Fitting a nanobody to a bacterial thioredoxin-like protein

How does a binder cover greasy side chains that lie among exposed backbone groups and charges? That is the problem posed by this site on a bacterial thioredoxin-like fold domain-containing protein. All structures and outcomes here are computed, with binding judged from modelled complexes rather than measured.

The target sequence is: MEIKVLGTGCAKCKELHKRVTELNSEMGIEADVKKVEKMDDIIAAGIMITPALIINGKIKAVGKVPGKDTLKKYIEEEI

The starting nanobody, numbered sequentially rather than by an antibody scheme, is: DVQLVESGGGLVQAGGSLRLSCAASGFTFEVLNEYWGRQAPGKGREWVSGIVIRDGNTAYASSVKGRFTISRDNAKNTLYLQMNNLKPEDTALYYCARLEEDPDDRVDQYWGQGTQVTVSS

Predicted starting complex, target first:
Amino acid sequence: MEIKVLGTGCAKCKELHKRVTELNSEMGIEADVKKVEKMDDIIAAGIMITPALIINGKIKAVGKVPGKDTLKKYIEEEI
Amino acid sequence: DVQLVESGGGLVQAGGSLRLSCAASGFTFEVLNEYWGRQAPGKGREWVSGIVIRDGNTAYASSVKGRFTISRDNAKNTLYLQMNNLKPEDTALYYCARLEEDPDDRVDQYWGQGTQVTVSS
């Protein structure tokens, strides 16, 4: 499972990364979690609204930090 | 659900221009952004240009910046791509795509079938 957290290092971007990391640990999931922080790389991924969450190449959220229950649902959709 | 239909493709000589249209119809939730992508034979999909609906912010891939212009007519629910100074390497199937956010805060992606652009030397 590949999880990308896209954004330029803003407070929401950091919070999203933290929630993903904590939730993976709680769920016992081994996922490759990557930060994508360079603007050129963010745009190349098709993201214009940050923070963004991409799981297994599917855009799950843009412009918000999903609540923990919603984030769990997104992860479970990809198992 | 929304349906996206592209038009305006065709055969054009290098240095020429084309204007692509992407007409949206059907039921629409909140539109977050729209974009153009392209796929050349034997290559992966390439993101070309996008527009954020709420603020009108645009972005372009470096390969098309200065030659292509994205725009949107909100009243007609239509996305445009003005392509100038076309090159053979611009030959591809051009498709539009849209991100919407439904009432449950899920992001949904919609894709058109694409319109062929062929640039001859």
């Amino acid at each position: 499972m590949e999880i990308k957290v896209l954004g330029t290092g803003c407070a929401k971007c950091k919070e999203l990364h933290k929630r993903v990391t904590e939730l993976n640990s709680e769920m016992g999931i081994e996922a490759d979690v990557k930060k994508v922080e360079k603007m050129d790389d963010i745009i190349a991924a098709g993201i214009m609204i940050t923070p963004a969450l991409i799981i297994n190449g599917k855009i799950k959220a843009v412009g918000k930090v999903p609540g923990k229950d919603t984030l769990k649902k997104y992860i479970e959709e990809e198992i | 659900d929304v349906q996206l239909v592209e038009s305006g493709g065709g055969l054009v000589q290098a240095g020429g221009s084309l204007r692509l249209s992407c007409a949206a119809s059907g039921f629409t939730f909140e539109v977050l952004n729209e974009y153009w992508g392209r796929q050349a034979p034997g290559k992966g999909r390439e993101w070309v240009s996008g527009i954020v609906i709420r603020d009108g912010n645009t972005a372009y891939a470096s390969s098309v910046k200065g030659r292509f212009t994205i725009s949107r007519d909100n009243a007609k629910n239509t996305l445009y791509l003005q392509m100038n100074n076309l090159k053979p390497e611009d030959t591809a199937l051009y498709y539009c795509a849209r991100l919407e956010e439904d009432p449950d805060d899920r992001v949904d992606q919609y894709w058109g079938q694409g319109t062929q652009v062929t640039v001859s030397s």

Initially, the binder's framework and CDR2 meet the target loop around Met48, while CDR3 lies against the target strand from Ile59 to Val62. Each mutant is made from the running best, beginning with this design. Substituted residues are always the binder's, and the residues they touch are the target's.

Asn33 in CDR1 grazes Gly46 and Met48, Val52 in CDR2 rests on Met48 and Ile49, and Glu101 in CDR3 forms a salt bridge with Lys64. Does a mutant with Asn33Ile, Val52Trp and Glu101Thr bind less well? Yes, it is predicted to bind far less well, with no reliable pose. Crowding or the lost charge could be responsible.

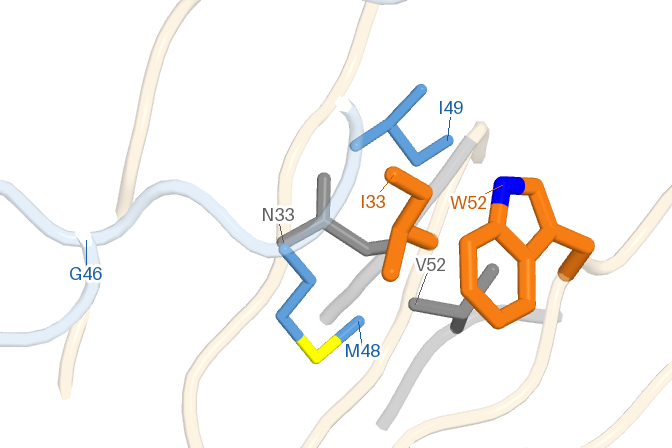
Val52Trp and Asn33Ile beside target Gly46, Met48 and Ile49, with old side chains gray, new ones orange and target residues blue. In every panel, a dashed line is a polar contact in that particular model; the text follows the consensus of the predictions, so the two can differ.

Ile51 in CDR2 only brushes Met48. Would Ile51Val leave binding unaffected? Yes, predicted binding is essentially the same. Valine makes equally little contact, so the missing carbon probably matters little. Ile51 stays.

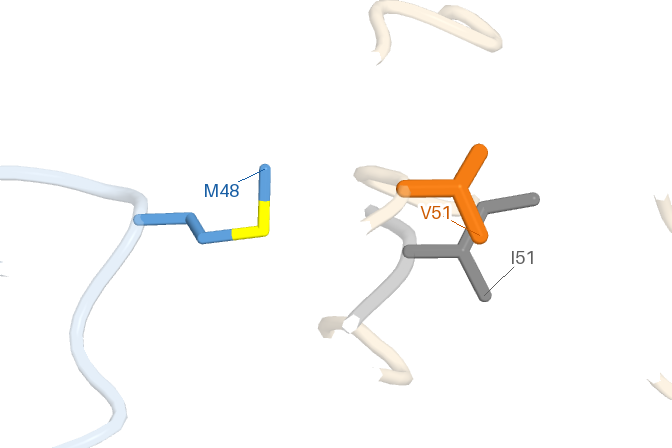
Ile51Val beside target Met48.

Asn57 in CDR2 skims Met48, while in CDR3 Val107 lies against Lys60 and Ala61, and Asp108 has no lasting contact. Do Asn57Tyr, Val107Pro and Asp108Ser make a better binder? Yes, this mutant is predicted better and becomes the running best. Tyr57 settles on Met48, and Pro107 spans Ile59 to Val62. The binder's CDR1 gains packing, although its Trp47 and Leu99 give up contacts. Broader coverage and a stiffer loop may help, but no single substitution can take the credit.

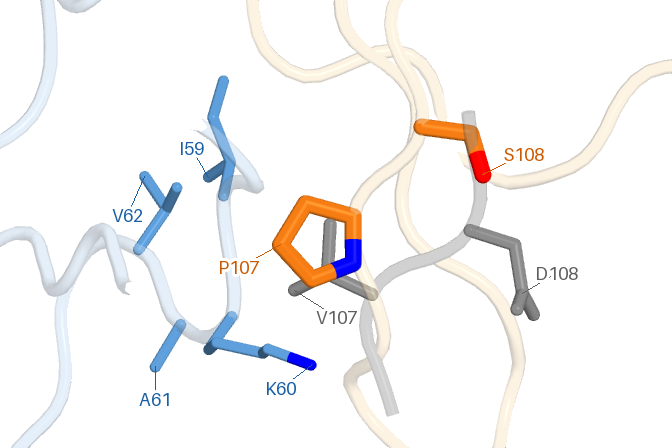
Val107Pro and Asp108Ser with target Ile59, Lys60, Ala61 and Val62.

Leu32 in CDR1 and Leu99 in CDR3 now touch Val62, and Tyr57 covers Met48. Do Leu32Val, Tyr57Thr and Leu99Tyr hurt binding? Yes, severely in the prediction, which finds no convincing complex. The smaller residues may leave gaps, or the new tyrosine may not fit.

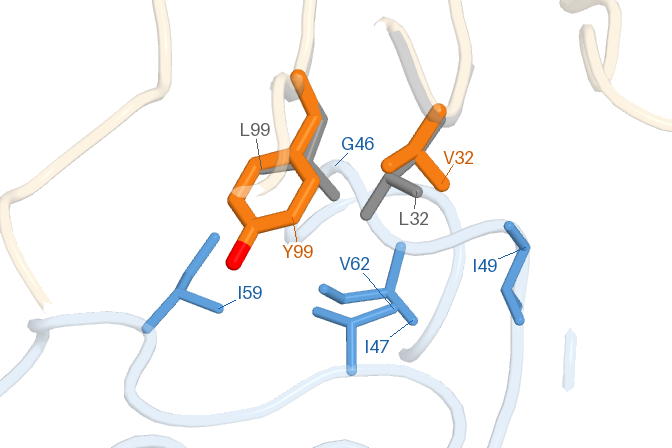
Leu99Tyr and Leu32Val, overlaid on the earlier pose, near target Gly46, Ile49, Ile59 and Val62.

Asn33 and Tyr57 both meet Met48. Arg106 in CDR3 leans on Tyr74 and pairs with Glu77, despite the nearby positive charges of target Lys60 and Lys73. How do Asn33Arg, Tyr57Phe and Arg106Gln affect the bound state? It is predicted to be greatly destabilised. Without a dependable pose, contacts cannot tell us why.

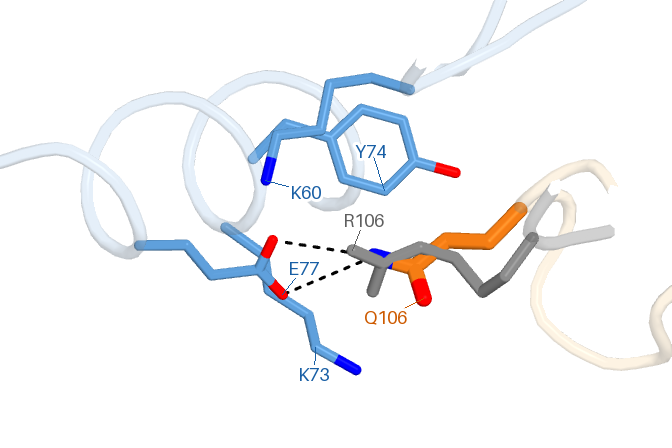
Arg106Gln with target Lys60, Lys73, Tyr74 and Glu77.

Consider Asn33 alone, resting against Met48. Does the Asn33Val mutant bind less well than the running best? Yes, its predicted binding is weaker. Valine reaches both Met48 and Ile49, but the binder's Leu32 and Pro107 lose Val62, and its Tyr35 loses Gly46. A local hydrophobic gain seems to disturb the wider fit.

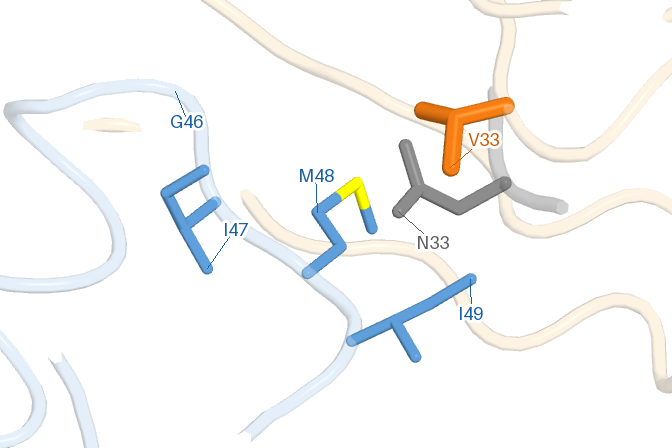
Asn33Val beside target Gly46 through Ile49.

Arg106 holds Tyr74 and Glu77. Is it true that Arg106Lys, which keeps the charge, leaves binding unaffected? No, computed binding drops. Lysine finds no lasting partner, suggesting that arginine's reach and flat guanidinium group matter beyond charge alone.

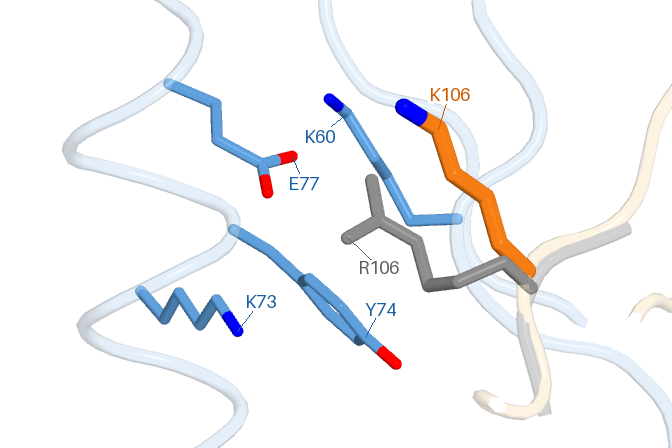
Arg106Lys with target Lys60, Lys73, Tyr74 and Glu77.

Pro107 lies along Ile59 to Val62. Is the Pro107Ala mutant the better binder? No, it is predicted far worse. Alanine keeps Ala61 and Val62 and makes a backbone hydrogen bond with Lys60, while the binder's Asn33 and Leu99 gain contacts. These apparently cannot replace the proline ring's packing and rigidity.

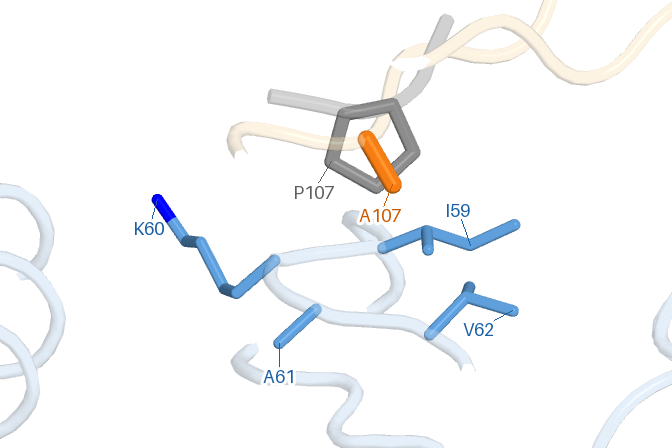
Pro107Ala beside target Ile59 through Val62.

Leu32 touches Val62, Asp104 in CDR3 has no regular partner, and Arg106 engages Tyr74 and Glu77. Do Leu32Ile, Asp104Ile and Arg106Pro hurt binding? Yes, modelled binding falls sharply. Ile32 adds Ile49, Ile104 remains free, and Pro106 meets Lys60 and Tyr74. The salt bridge to Glu77 disappears, as does one from binder Asp105 to Lys64, plausibly outweighing the new packing.

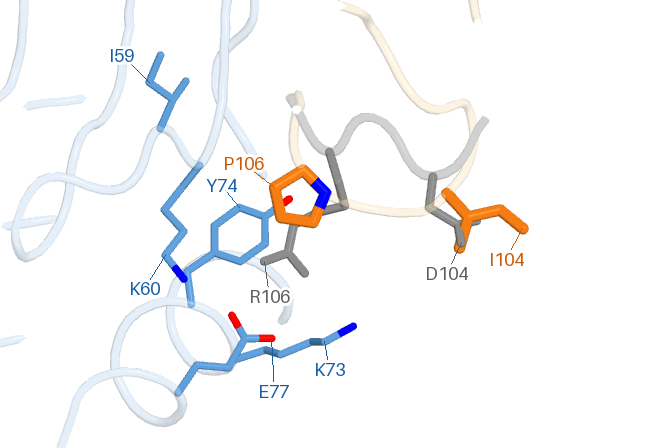
Arg106Pro and Asp104Ile with target Ile59, Lys60, Lys73, Tyr74 and Glu77.

Asn33 presses on Met48, Gly50 in CDR2 just reaches it, and Leu99 contacts Val62. What do Asn33Tyr, Gly50Ala and Leu99Tyr do to the bound state? They are predicted to destabilise it greatly, leaving no trustworthy pose. All three add bulk, perhaps more than the interface can hold.

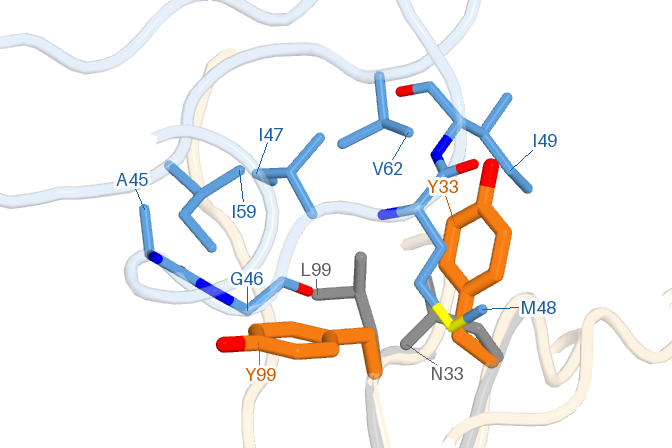
Asn33Tyr and Leu99Tyr, overlaid on the earlier pose, near target Ala45 through Ile49, Ile59 and Val62.

Gln109 in CDR3 lightly touches Ala45, Gly46 and Ile59. Does the Gln109Leu mutant bind less well? No, it is predicted to bind better and becomes the running best. Leucine nestles against Ile59, which probably suits a hydrocarbon neighbour more than an amide. Elsewhere, binder Asn33 gains a hydrogen bond to the Gly46 backbone, and binder Trp47 gains packing and hydrogen bonding with Asp40.

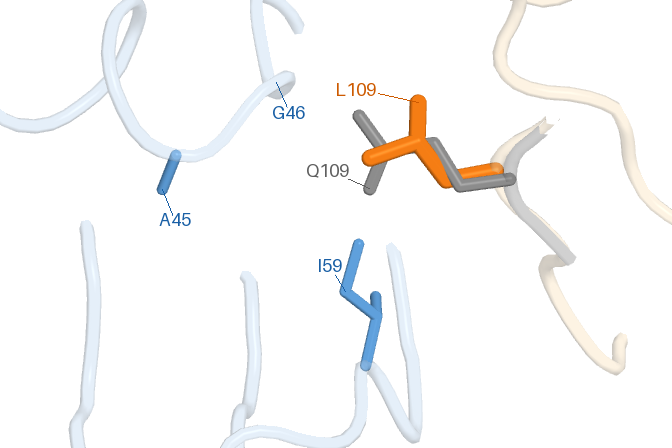
Gln109Leu beside target Ala45, Gly46 and Ile59.

Gly50 hardly contacts Met48. Would Gly50Tyr leave binding unaffected? No, predicted binding drops steeply. Tyrosine reaches Ile43 and Met48, and binder Tyr35 also gains Met48, but the binder's Leu32, Trp47 and Val52 lose Val62, Ala44 and Met48 respectively. Glycine likely leaves room for these other contacts.

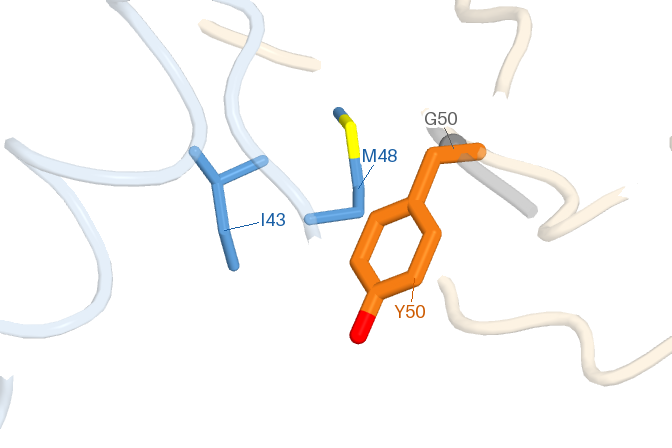
Gly50Tyr beside target Ile43 and Met48.

Asn33 now hydrogen bonds to the backbones of Gly46 and Met48. Is the Asn33Asp mutant the better binder? No, it is predicted far worse. Aspartate retains Met48 but loses the Gly46 bond, and binder Trp47 loses contacts with Asp40. The likely reason is that a carboxylate cannot donate a hydrogen bond as an amide does, and is costly to bury.

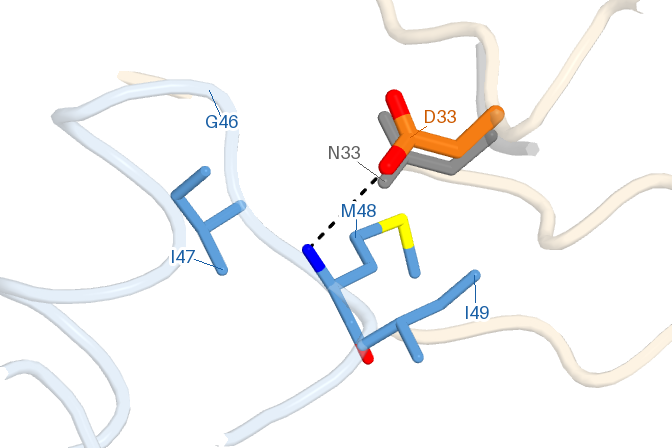
Asn33Asp beside target Gly46 through Ile49.

Leu99 sits against Val62. Does Leu99Ile hurt binding? Yes, the model predicts a loss. Isoleucine meets Ile59 instead, while binder Asn33 loses its hydrogen bonds to the target backbone and binder Trp47 loses one to Asp40. Moving the side chain's branch point may shift how the binder sits.

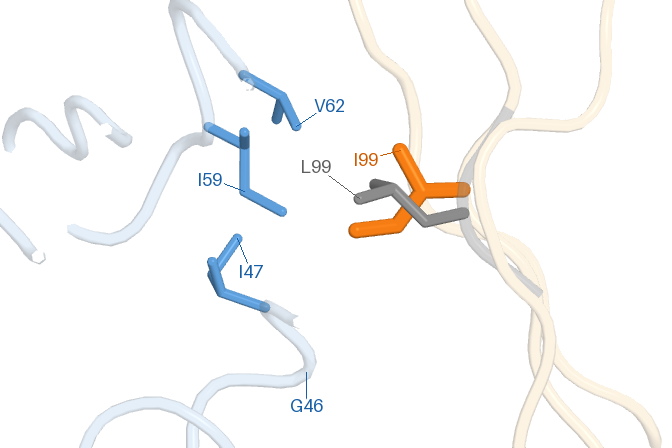
Leu99Ile with target Gly46, Ile47, Ile59 and Val62.

Gly50 and Ile51 graze Met48, and Leu109 rests on Ile59. How would you describe the impact of Gly50Phe, Ile51Trp and Leu109Tyr? The computed bound state is strongly destabilised, with no credible pose. Crowding would agree with the Gly50Tyr result, though any of these rings could contribute.

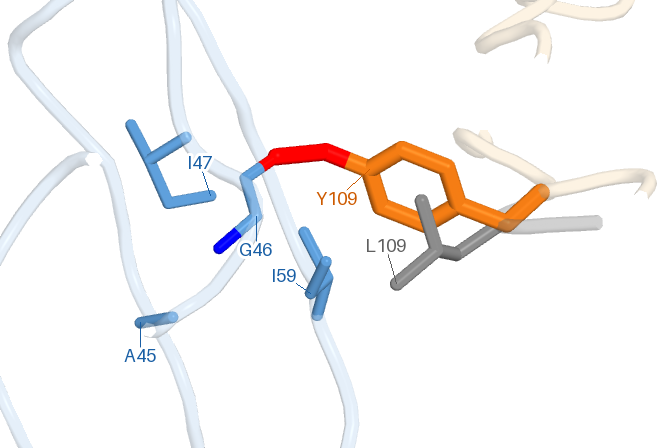
Leu109Tyr with target Ala45, Gly46, Ile47 and Ile59.

In CDR3, Asp105 pairs with Lys64, Arg106 holds Tyr74 and Glu77, and Pro107 covers the target strand. Does a mutant with Asp105Val, Arg106Val and Pro107Trp bind less well? Yes, far less well by prediction, and its placement is uncertain. Removing the charges while replacing a compact ring probably undoes the loop's fit.

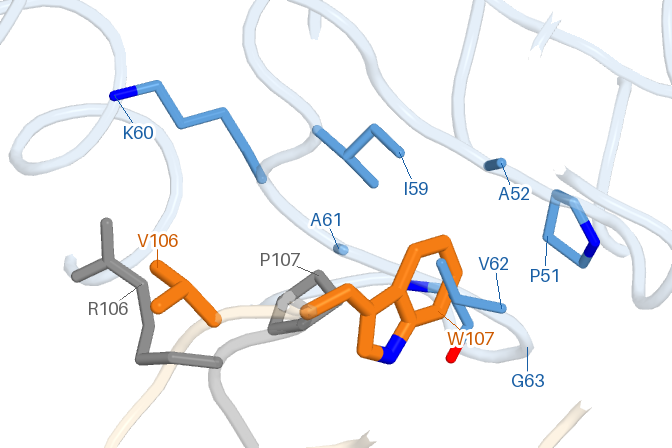
Pro107Trp and Arg106Val, overlaid on the earlier pose, near target Pro51, Ala52 and Ile59 through Gly63.

Phe29 in CDR1 has no persistent contact, Pro107 spans Ile59 to Val62, and Leu109 meets Ile59. Would Phe29His, Pro107Val and Leu109Gln leave binding unaffected? No, binding is expected to drop. Valine touches the same residues as proline, but glutamine only skims Ala45 and Ile59, and the binder's Asn33 and Trp47 lose hydrogen bonds. This partly mirrors Gln109Leu, although the other substitutions may share the blame.

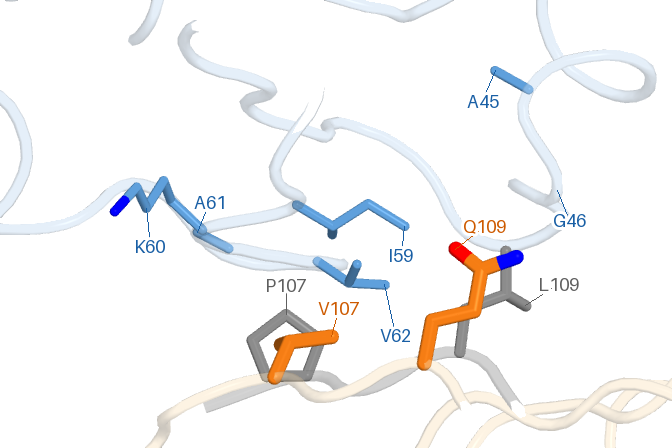
Pro107Val and Leu109Gln with target Ala45, Gly46 and Ile59 through Val62.

Asp105 lies against Lys64 and forms a salt bridge with it. Is the Asp105Glu mutant the better binder? No, it is predicted comparable, and Asp105 stays. Glutamate keeps the packing without the bridge, so this pairing may be dispensable while a negative charge remains nearby.

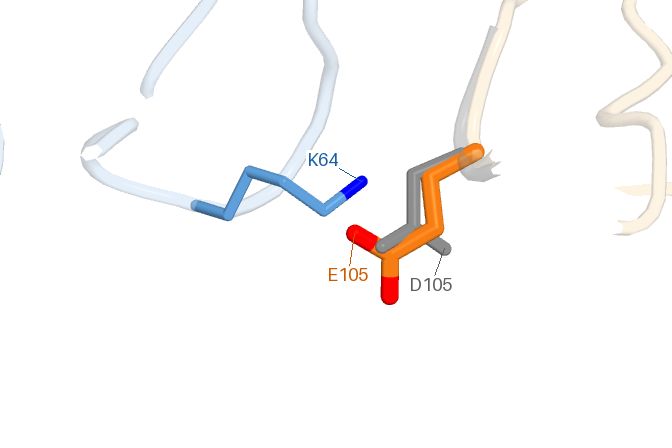
Asp105Glu beside target Lys64.

Leu32 contacts Ile49 and Val62, Asn33 bonds to the target loop's backbone, and Ala59 in the binder's CDR2 brushes Ile43 and Met48. Do Leu32Lys, Asn33Met and Ala59Leu hurt binding? Yes, the predicted loss is large, and no reliable pose emerges. A charge among hydrophobic residues and the missing amide are both plausible causes.

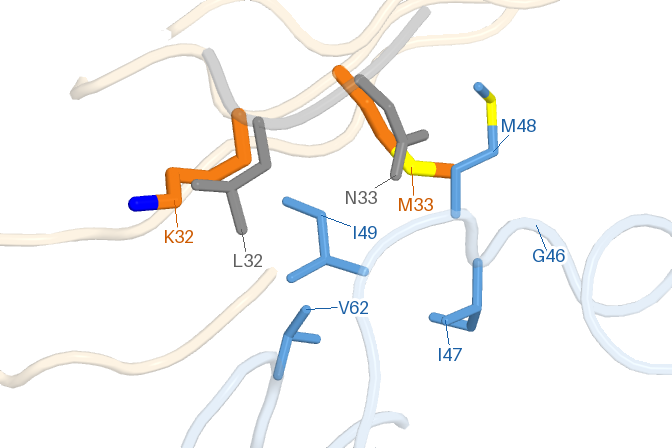
Asn33Met and Leu32Lys with target Gly46 through Ile49 and Val62.

The overall best carries Asn57Tyr, Val107Pro, Asp108Ser and Gln109Leu. It is predicted to bind far better than the start, with moderate confidence in its modelled interface.

Its sequence is: DVQLVESGGGLVQAGGSLRLSCAASGFTFEVLNEYWGRQAPGKGREWVSGIVIRDGYTAYASSVKGRFTISRDNAKNTLYLQMNNLKPEDTALYYCARLEEDPDDRPSLYWGQGTQVTVSS

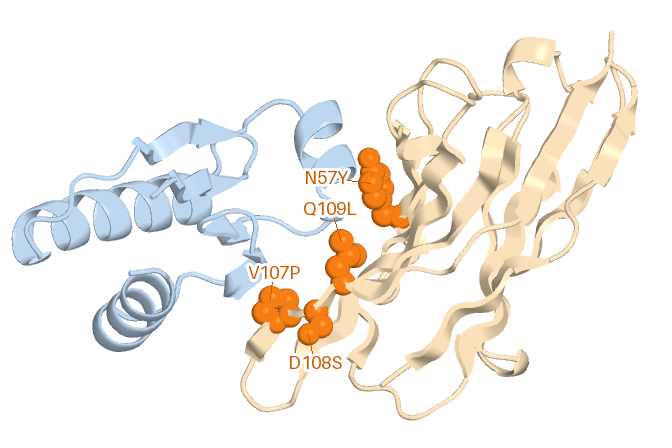
The final complex, with the target pale blue, the binder pale orange and side chains that differ from the start as orange spheres.

What does this target want from a binder? The predictions favor closely fitted hydrophobic packing, with the binder's Leu32, Leu99, Pro107 and Leu109 along the target strand, its Val52 and Tyr57 on Met48, and its Trp47 against the helix bearing Asp40. They also favor a neutral amide at binder position 33 for the target loop's backbone, arginine at 106 for Tyr74 and Glu77, and, less certainly, acidic residues at 101 and 105 near Lys64. They argue against bulk at binder position 50, and against assuming that a similar side chain will serve at 33, 99 or 106.